Engineer: The target is recombination enhancement RecA-dependent nuclease.

Target sequence: MATKAEKEWMNRVSEIGCIVCLNEYGEGSPAEMHHVNAHGMGLRSDNYSVIPLCPAHHRTGGHGVAVHAGKETWEKRFGYEIDLLEQVREILNA

Starting nanobody, numbered sequentially along the chain: DVQLQASGGGSVQAGGSLRLSCVASQNLSPNAVLGWYRQVPGSQRERVALIYKESTRYAGSVEGRFTISRDNAKNSIYLQMNNLKPEDSAVYYCRALGRYSYWGQGTQVTVSS

Folding the sequences together gives this model.
């Protein structure tokens, strides 16, 4: 269950729009929250470790487009999740 | 790969000014977060100034004294440092953060009392 502070953080992240669309095309698009697994496989990421991805880049775009359809290929194309997470955090700090 | 080359460091007495420059080897995305960070030996690297599009933000200890800017035509990021204090002494690093994180090699700033 997300706290009020975590919900507010995720709302601010959402306002950026899809970080992949921003980087690739110059504009963000309506986005979902994608939790970055900073603790490795089998550990839950916290609600501050989220990046905004549109449905296509998050889950529906297939291999090479959606992170859920193949993280390694996705990262080679669009950037590492950890770098994108840091980009999101620095955008909100700027 | 983007390479960042920082310059402009040096030695100055307290109250003085320096201007740091950071030149990128390729065009920097207008949507990248650009910044200056600094580190003293034995401490973690700390955020000094960020610029993202039209927005800038500064560490509280430098606000009012330092100004970050960018020149897209020259692929450059600048940090104007005025009214320098001994506690500003550090290695200063520029950073470009987009789909990947790139760091410059650092430039030493030393402020004497």
């Amino acid at each position: 269950m997300a706290t009020k502070a975590e919900k507010e953080w995720m709302n601010r992240v959402s306002e950026i729009g899809c970080i992949v669309c921003l980087n690739e095309y110059g504009e963000g698009s309506p986005a979902e929250m994608h939790h970055v697994n900073a603790h490795g496989m089998g550990l839950r990421s916290d609600n501050y470790s989220v990046i905004p991805l549109c449905p296509a880049h998050h889950r529906t775009g297939g291999h090479g487009v959606a992170v859920h359809a193949g993280k390694e290929t996705w990262e080679k194309r669009f950037g590492y999740e950890i770098d994108l997470l840091e980009q999101v955090r620095e955008i909100l700090n700027a | 790969d983007v390479q960042l080359q920082a310059s402009g460091g040096g030695s100055v007495q307290a109250g003085g000014s320096l201007r740091l420059s950071c030149v990128a080897s390729q065009n920097l995305s207008p949507n990248a977060v650009l910044g200056w960070y600094r580190q003293v030996p034995g401490s973690q690297r700390e955020r000094v100034a960020l610029i993202y599009k039209e927005s800038t933000r500064y560490a509280g200890s430098v606000e009012g004294r330092f100004t970050i800017s960018r020149d897209n035509a020259k692929n450059s990021i600048y940090l104007q440092m005025n009214n320098l204090k001994p506690e500003d002494s550090a290695v200063y690093y520029c950073r470009a953060l987009g789909r990947y994180s790139y760091w410059g090699q650092g430039t030493q700033v030393t402020v004497s009392s």

Analyst: Every structure and outcome here is a computed prediction, and none is a laboratory measurement.

Engineer: Consider mutating the binder's lysine 53 to arginine and leucine 97 to phenylalanine. Does that raise, lower or preserve binding?

Analyst: It lowers predicted binding. Lys53, in CDR2, only grazes the target's Leu22, while Leu97, in CDR3, rests against a target helix at Glu86, Gln87 and Glu90. The variant has no reliable pose. A rigid ring may crowd that helix, but either mutation could be responsible.

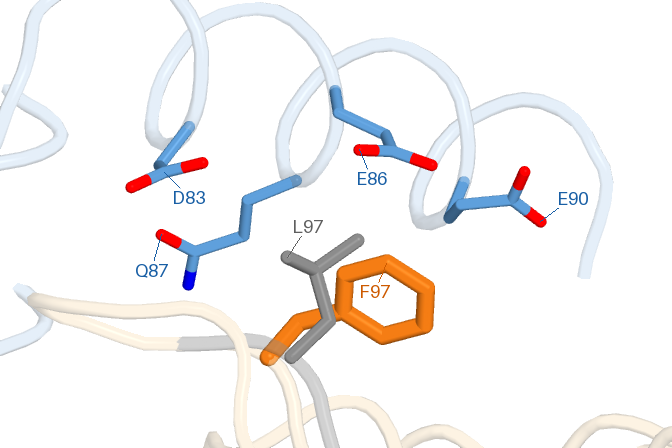
Leucine 97 to phenylalanine near target Glu86, Gln87 and Glu90, with the old side chain gray, the new one orange and target residues blue. Dashes in these pictures mark polar contacts in a single prediction; the description keeps to bonds found in a majority of the models.

Engineer: Suppose we change asparagine 31 to threonine. Is that an upgrade?

Analyst: Yes, a predicted upgrade, and it becomes the best design so far. Both CDR1 residues touch the target's Leu22 and hydrogen-bond to Gln87 through their own backbone. Asparagine also bonds to the Leu22 backbone, whereas threonine bonds to target Asn23. Its shorter, branched side chain may fit here more neatly.

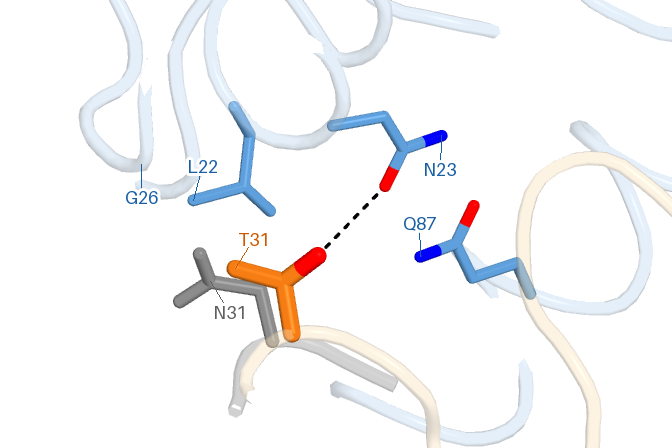
Asparagine 31 to threonine beside target Leu22, Asn23 and Gln87.

Engineer: How does glycine 98 to phenylalanine, with tyrosine 100 to arginine, compare with the best design so far?

Analyst: It probably outperforms it, and both mutations carry forward. In CDR3, Gly98 hardly reaches the target, but Phe98 lays a ring against its Asn23. Arg100 keeps tyrosine's contact with target Tyr80, though not Gly79. The binder's Arg99 gains contact with Asn23 and a backbone hydrogen bond to Gln87, while Thr31 loses its bonds to those residues. Filling empty space plausibly helps, but the credit belongs to the pair.

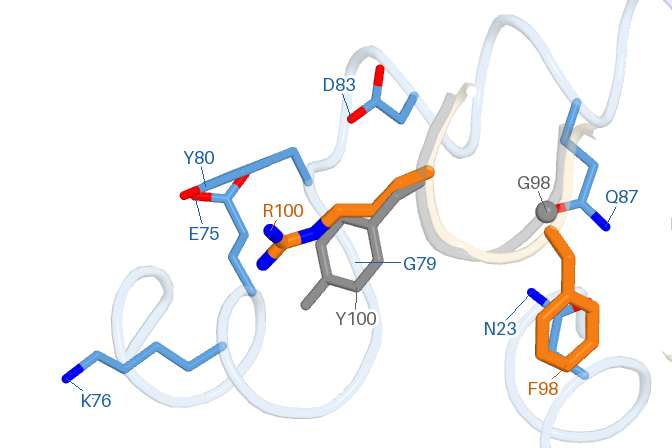
Glycine 98 to phenylalanine and tyrosine 100 to arginine near target Asn23, Gly79 and Tyr80.

Engineer: Take threonine 31 to leucine and arginine 99 to tryptophan. Which way does binding move?

Analyst: Sharply down, in the prediction. Leu31 touches the target's Leu22 and Gly26 just as threonine does. Arg99, however, forms a salt bridge with target Glu24, bonds to Gln87 and lies against Asn23 and Phe78, whereas tryptophan meets only Gly79. Losing that long, charged side chain is the likelier cause.

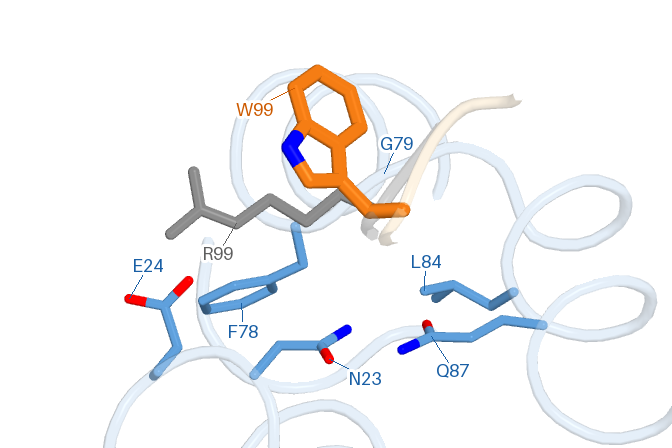
Arginine 99 to tryptophan near target Asn23, Glu24, Phe78 and Gly79.

Engineer: Would arginine 95 to glutamate, with serine 101 to histidine, be an upgrade?

Analyst: No, a predicted downgrade. Arg95, in CDR3, forms salt bridges with the target's Glu86 and Glu90. Glutamate replaces these with a like charge near Glu86. His101 does bond to Glu86, where serine merely brushes target Asp83, but the repulsion probably outweighs that. The binder's Ser55 also trades its hydrogen bond to target Ala94 for simple contact.

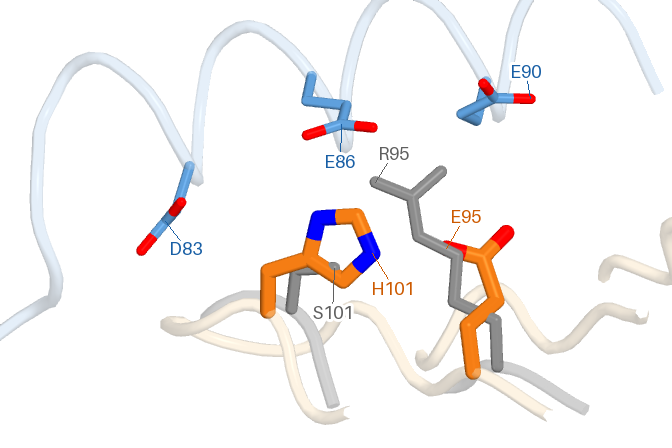
Arginine 95 to glutamate and serine 101 to histidine near target Asp83, Glu86 and Glu90.

Engineer: Evaluate arginine 95 to tyrosine against the best design so far.

Analyst: It probably underperforms by a wide margin, and no dependable pose emerges. Neutral tyrosine cannot supply arginine's salt bridges to the target's Glu86 and Glu90, and with these neighbours its ring apparently offers no adequate substitute.

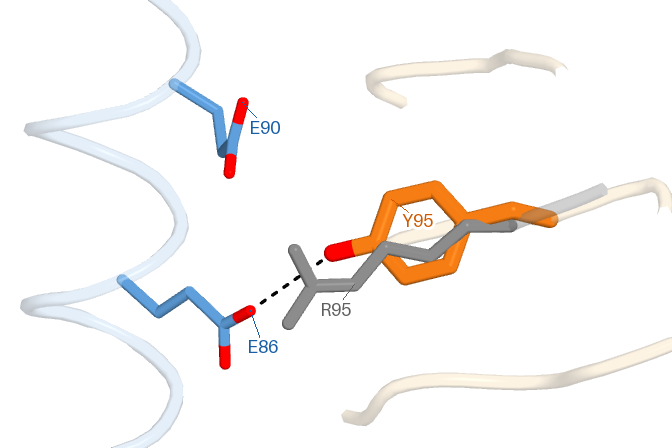
Arginine 95 to tyrosine beside target Glu86 and Glu90.

Engineer: Consider tyrosine 52 to proline and arginine 57 to lysine. Is binding raised, lowered or preserved?

Analyst: Lowered, by prediction. In CDR2, Tyr52 covers the target's hydrophobic Ile91, while proline touches Glu90 instead. Lys57 gains a salt bridge to Glu90 and keeps arginine's contact with target Asn93, but leaves Ala94. Elsewhere in the binder, Thr31 regains its hydrogen bonds, but Val33 shifts from Ile91 to Gln87, Leu50 leaves Asn93, and framework Tyr37 loses its bond to Glu90. Uncovering Ile91 may cost more than the new contacts repay.

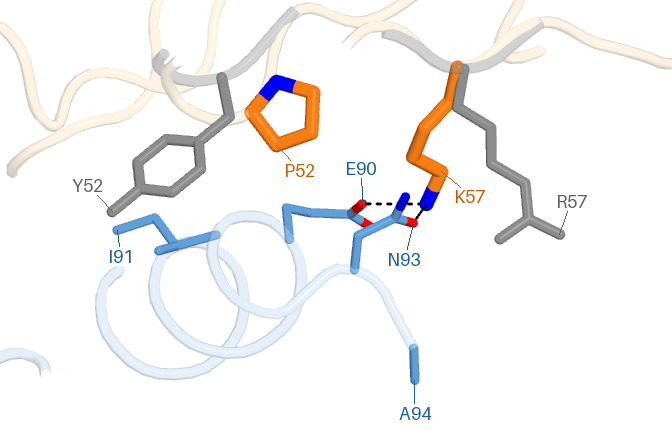
Tyrosine 52 to proline and arginine 57 to lysine near target Glu90, Ile91, Asn93 and Ala94, with the old binder laid onto the new pose.

Engineer: Suppose we swap leucine 97 to methionine and phenylalanine 98 to glutamate. Is that a step up?

Analyst: No, a large predicted step down. Met97 still meets the target's Gln87 and Glu90 but loses Glu86. Glu98 scarcely reaches Asn23, where the ring sits snugly, and brings negative charge toward an acidic surface. The binder's Arg99 also lets go of Asn23 and Gln87, and Arg100 of Tyr80, suggesting the whole loop loosens.

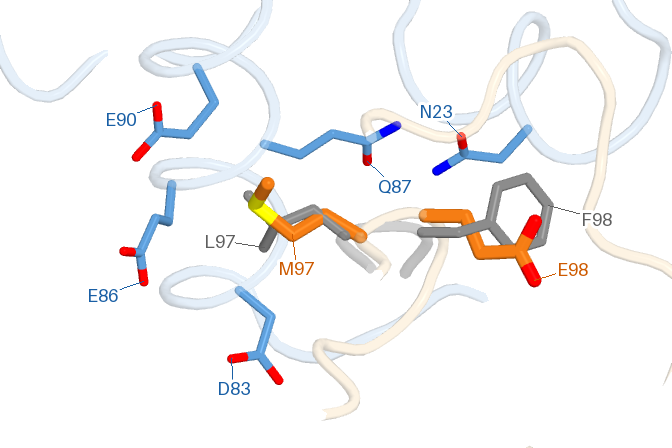
Leucine 97 to methionine and phenylalanine 98 to glutamate near target Asn23, Glu86, Gln87 and Glu90.

Engineer: How does threonine 31 to asparagine, with phenylalanine 98 to tyrosine, measure up?

Analyst: It probably falls short of the best design so far. Asn31 stays on the target's Leu22 and replaces threonine's packing against Gly26 with a hydrogen bond to its backbone. Tyr98 keeps the Asn23 contact and bonds to that backbone, and the binder's Arg99 bonds to the backbone of target Arg77. These gains don't explain the decline, though it fits the earlier preference for threonine at 31.

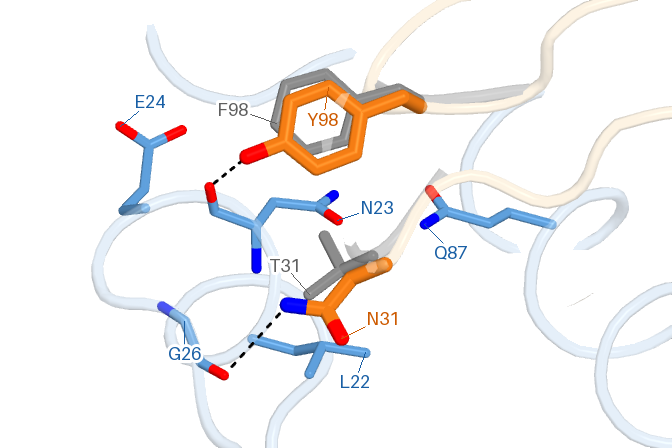
Threonine 31 to asparagine and phenylalanine 98 to tyrosine near target Leu22, Asn23 and Gly26.

Engineer: Take arginine 95 to tyrosine together with leucine 97 to isoleucine. Does binding rise, fall or hold?

Analyst: It is predicted to rise greatly, making this the best design so far. Tyr95 lies against the target's Glu90 in place of arginine's salt bridges, and Ile97 keeps leucine's contacts with Glu86, Gln87 and Glu90. The binder's Arg100 moves from target Tyr80 to Asp83, and its Arg57 comes near the like-charged target Arg12.

Tyr95 alone fares very poorly on the same parent, so isoleucine makes the difference in its presence. Branching closer to the backbone may leave room for the ring, though the contacts don't establish that, and Ile97 is untested alone.

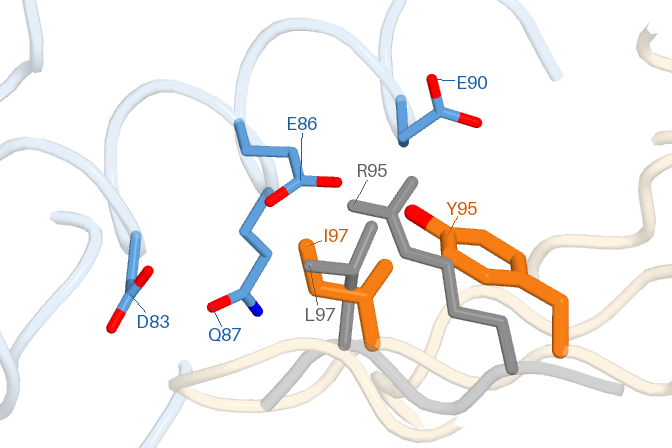
Arginine 95 to tyrosine and leucine 97 to isoleucine near target Glu86, Gln87 and Glu90.

Engineer: Would tyrosine 52 to leucine be an improvement?

Analyst: No, it is a severe predicted downgrade, with no trustworthy pose. Tyr52 rests on the target's Ile91. Leucine is hydrophobic too, but presumably lacks the reach and flat face needed there.

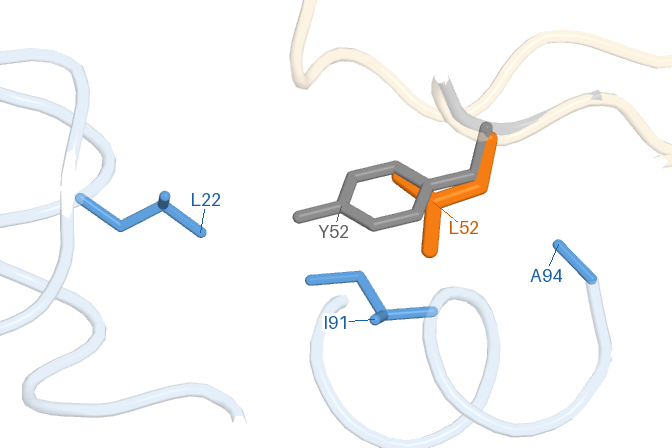
Tyrosine 52 to leucine near target Leu22, Ile91 and Ala94, with the variant laid onto the earlier design's pose.

Engineer: Weigh tyrosine 95 to arginine and serine 101 to tyrosine against the best design so far.

Analyst: The variant probably does far worse, and its placement is uncertain. It removes the ring from the target's Glu90 and adds bulk where Ser101 just skims Glu86. Arginine at 95 is workable in earlier designs, so the trouble could be its pairing with Ile97, crowding by Tyr101, or both.

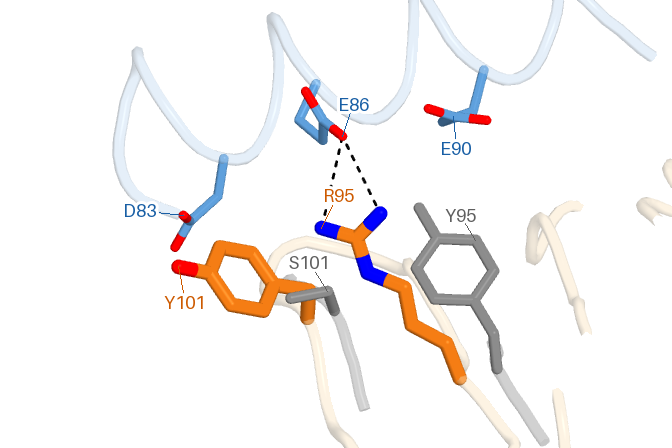
Tyrosine 95 to arginine and serine 101 to tyrosine near target Asp83, Glu86 and Glu90.

Engineer: Consider leucine 50 to valine and tyrosine 95 to histidine. What happens to binding?

Analyst: Predicted binding drops steeply. In CDR2, Leu50 spans the target's Asn93 and Ala94, but valine reaches only Ala94. His95 loses tyrosine's hold on Glu90 and only grazes Glu86. The binder's Thr31 also leaves Gly26, and Arg100 slips from Asp83 back to Tyr80. Both replacements seem too short to fill their sites.

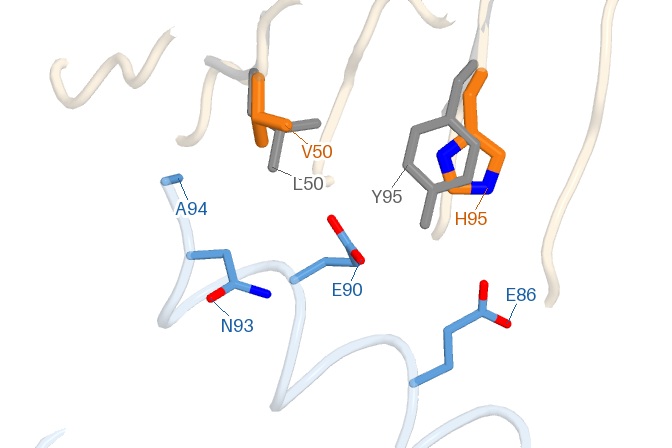
Leucine 50 to valine and tyrosine 95 to histidine near target Glu86, Glu90, Asn93 and Ala94.

Engineer: Suppose we introduce arginine 57 to lysine and isoleucine 97 to arginine. Is that an upgrade?

Analyst: No, a major predicted downgrade, without a credible pose. Arg57 bonds to the backbone of the target's Asn93 and lies along Asn93 and Ala94, while Ile97 nestles against Glu86, Gln87 and Glu90. Those glutamates might seem to invite arginine, but the space may need a compact side chain that packs against their carbon stems. Lys57 may contribute to the loss too.

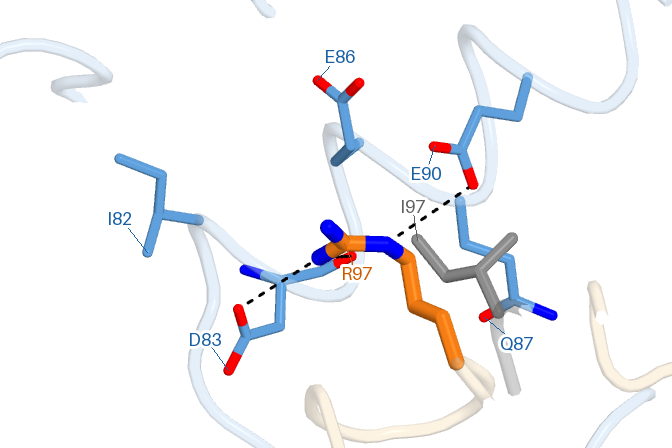
Isoleucine 97 to arginine near target Glu86, Gln87 and Glu90.

Engineer: How does arginine 57 to lysine, with arginine 100 to histidine, compare?

Analyst: It probably trails the best design so far. Lys57 escapes the like charge of target Arg12 but loses Asn93, touching only Ala94. His100 hydrogen-bonds to target Asp83, which arginine simply rests against, and adds contact with Tyr80. The lost grip on Asn93 looks the likelier cost, though lysine is never tested alone.

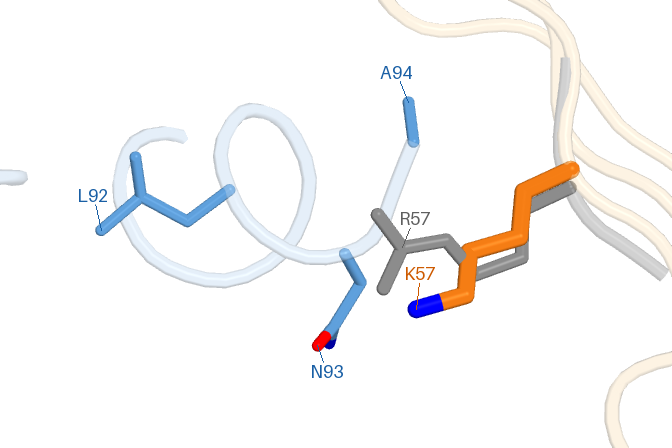
Arginine 57 to lysine beside target Leu92, Asn93 and Ala94.

Engineer: Take tyrosine 95 to serine and isoleucine 97 to valine. Do they strengthen, weaken or preserve binding?

Analyst: They weaken it greatly, by prediction. Ser95 makes no lasting contact, and Val97 keeps the target's Glu86 and Gln87, so neither covers Glu90 any longer. The binder's Arg99 loses Asn23 and Thr31 loses Gly26. New contacts, from Thr31 to Gln87 and from Arg100 to Gly79 and Tyr80, apparently cannot offset the gap left by smaller side chains.

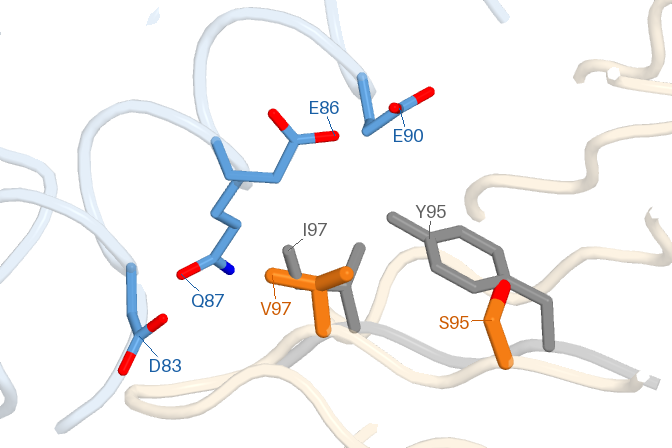
Tyrosine 95 to serine and isoleucine 97 to valine near target Glu86, Gln87 and Glu90.

Engineer: Would valine 33 to proline, with tyrosine 52 to phenylalanine, be an upgrade?

Analyst: No, a large predicted downgrade, and the pose is unresolved. Val33, in CDR1, sits against the target's Glu90 and Ile91, and Tyr52 also covers Ile91. Phenylalanine keeps the ring, while proline removes a backbone hydrogen-bond donor and could distort the fold. Proline is the stronger suspect, but the missing hydroxyl may matter too.

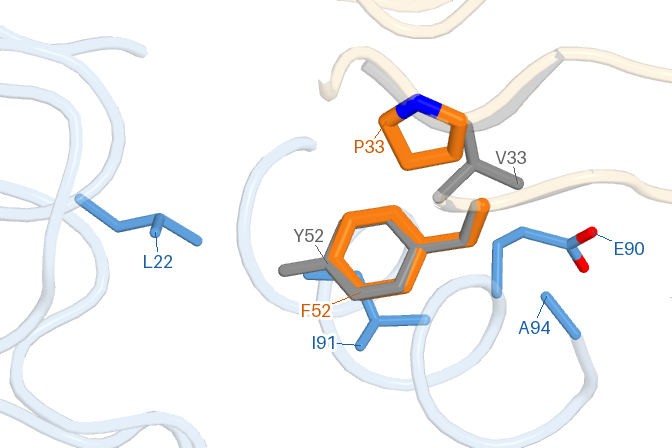
Valine 33 to proline and tyrosine 52 to phenylalanine near target Glu90 and Ile91, with the variant laid onto the earlier design's pose.

Engineer: Which design comes out best overall?

Analyst: The one carrying Thr31, Tyr95, Ile97, Phe98 and Arg100. It is predicted to bind far better than the starting nanobody, with a confidently modelled interface.

Its sequence is: DVQLQASGGGSVQAGGSLRLSCVASQNLSPTAVLGWYRQVPGSQRERVALIYKESTRYAGSVEGRFTISRDNAKNSIYLQMNNLKPEDSAVYYCYAIFRRSYWGQGTQVTVSS

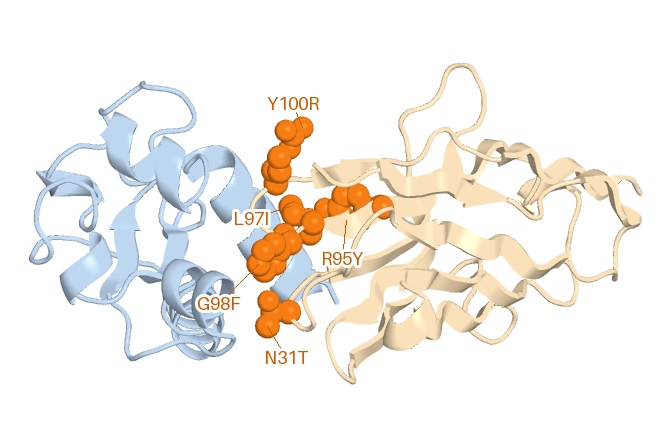
The final complex, with the target pale blue, the binder pale orange and side chains that differ from the start as orange spheres.

Engineer: What does this target want from a binder?

Analyst: The predictions favor close coverage of the target's helical stretch from Glu86 to Asn93. Around Glu90, that means the binder's aromatic Tyr95 paired with branched Ile97, supported by a hydrogen bond from framework Tyr37 and a salt bridge from framework Arg47. Target Ile91 suits the binder's Val33 and the broad ring of Tyr52. At target Asn93 and Ala94, the binder's Leu50 supplies hydrophobic reach, while Ser55 and Arg57 bond to the backbone.

Around target Leu22 to Gly26, the predictions favor a small Thr31, an aromatic Phe98 and a positive Arg99 to pair with Glu24. The binder's Arg100 rests on target Asp83.

They disfavor negative charge at binder positions 95 and 98, smaller side chains at 50, 52, 95 and 97, long or bulky ones at 97, and proline at 33 or 52, though most of that evidence comes from paired mutations. Extra hydrogen bonds do not guarantee a predicted gain, and neighbours should be judged together, since Tyr95 is favored here only alongside Ile97.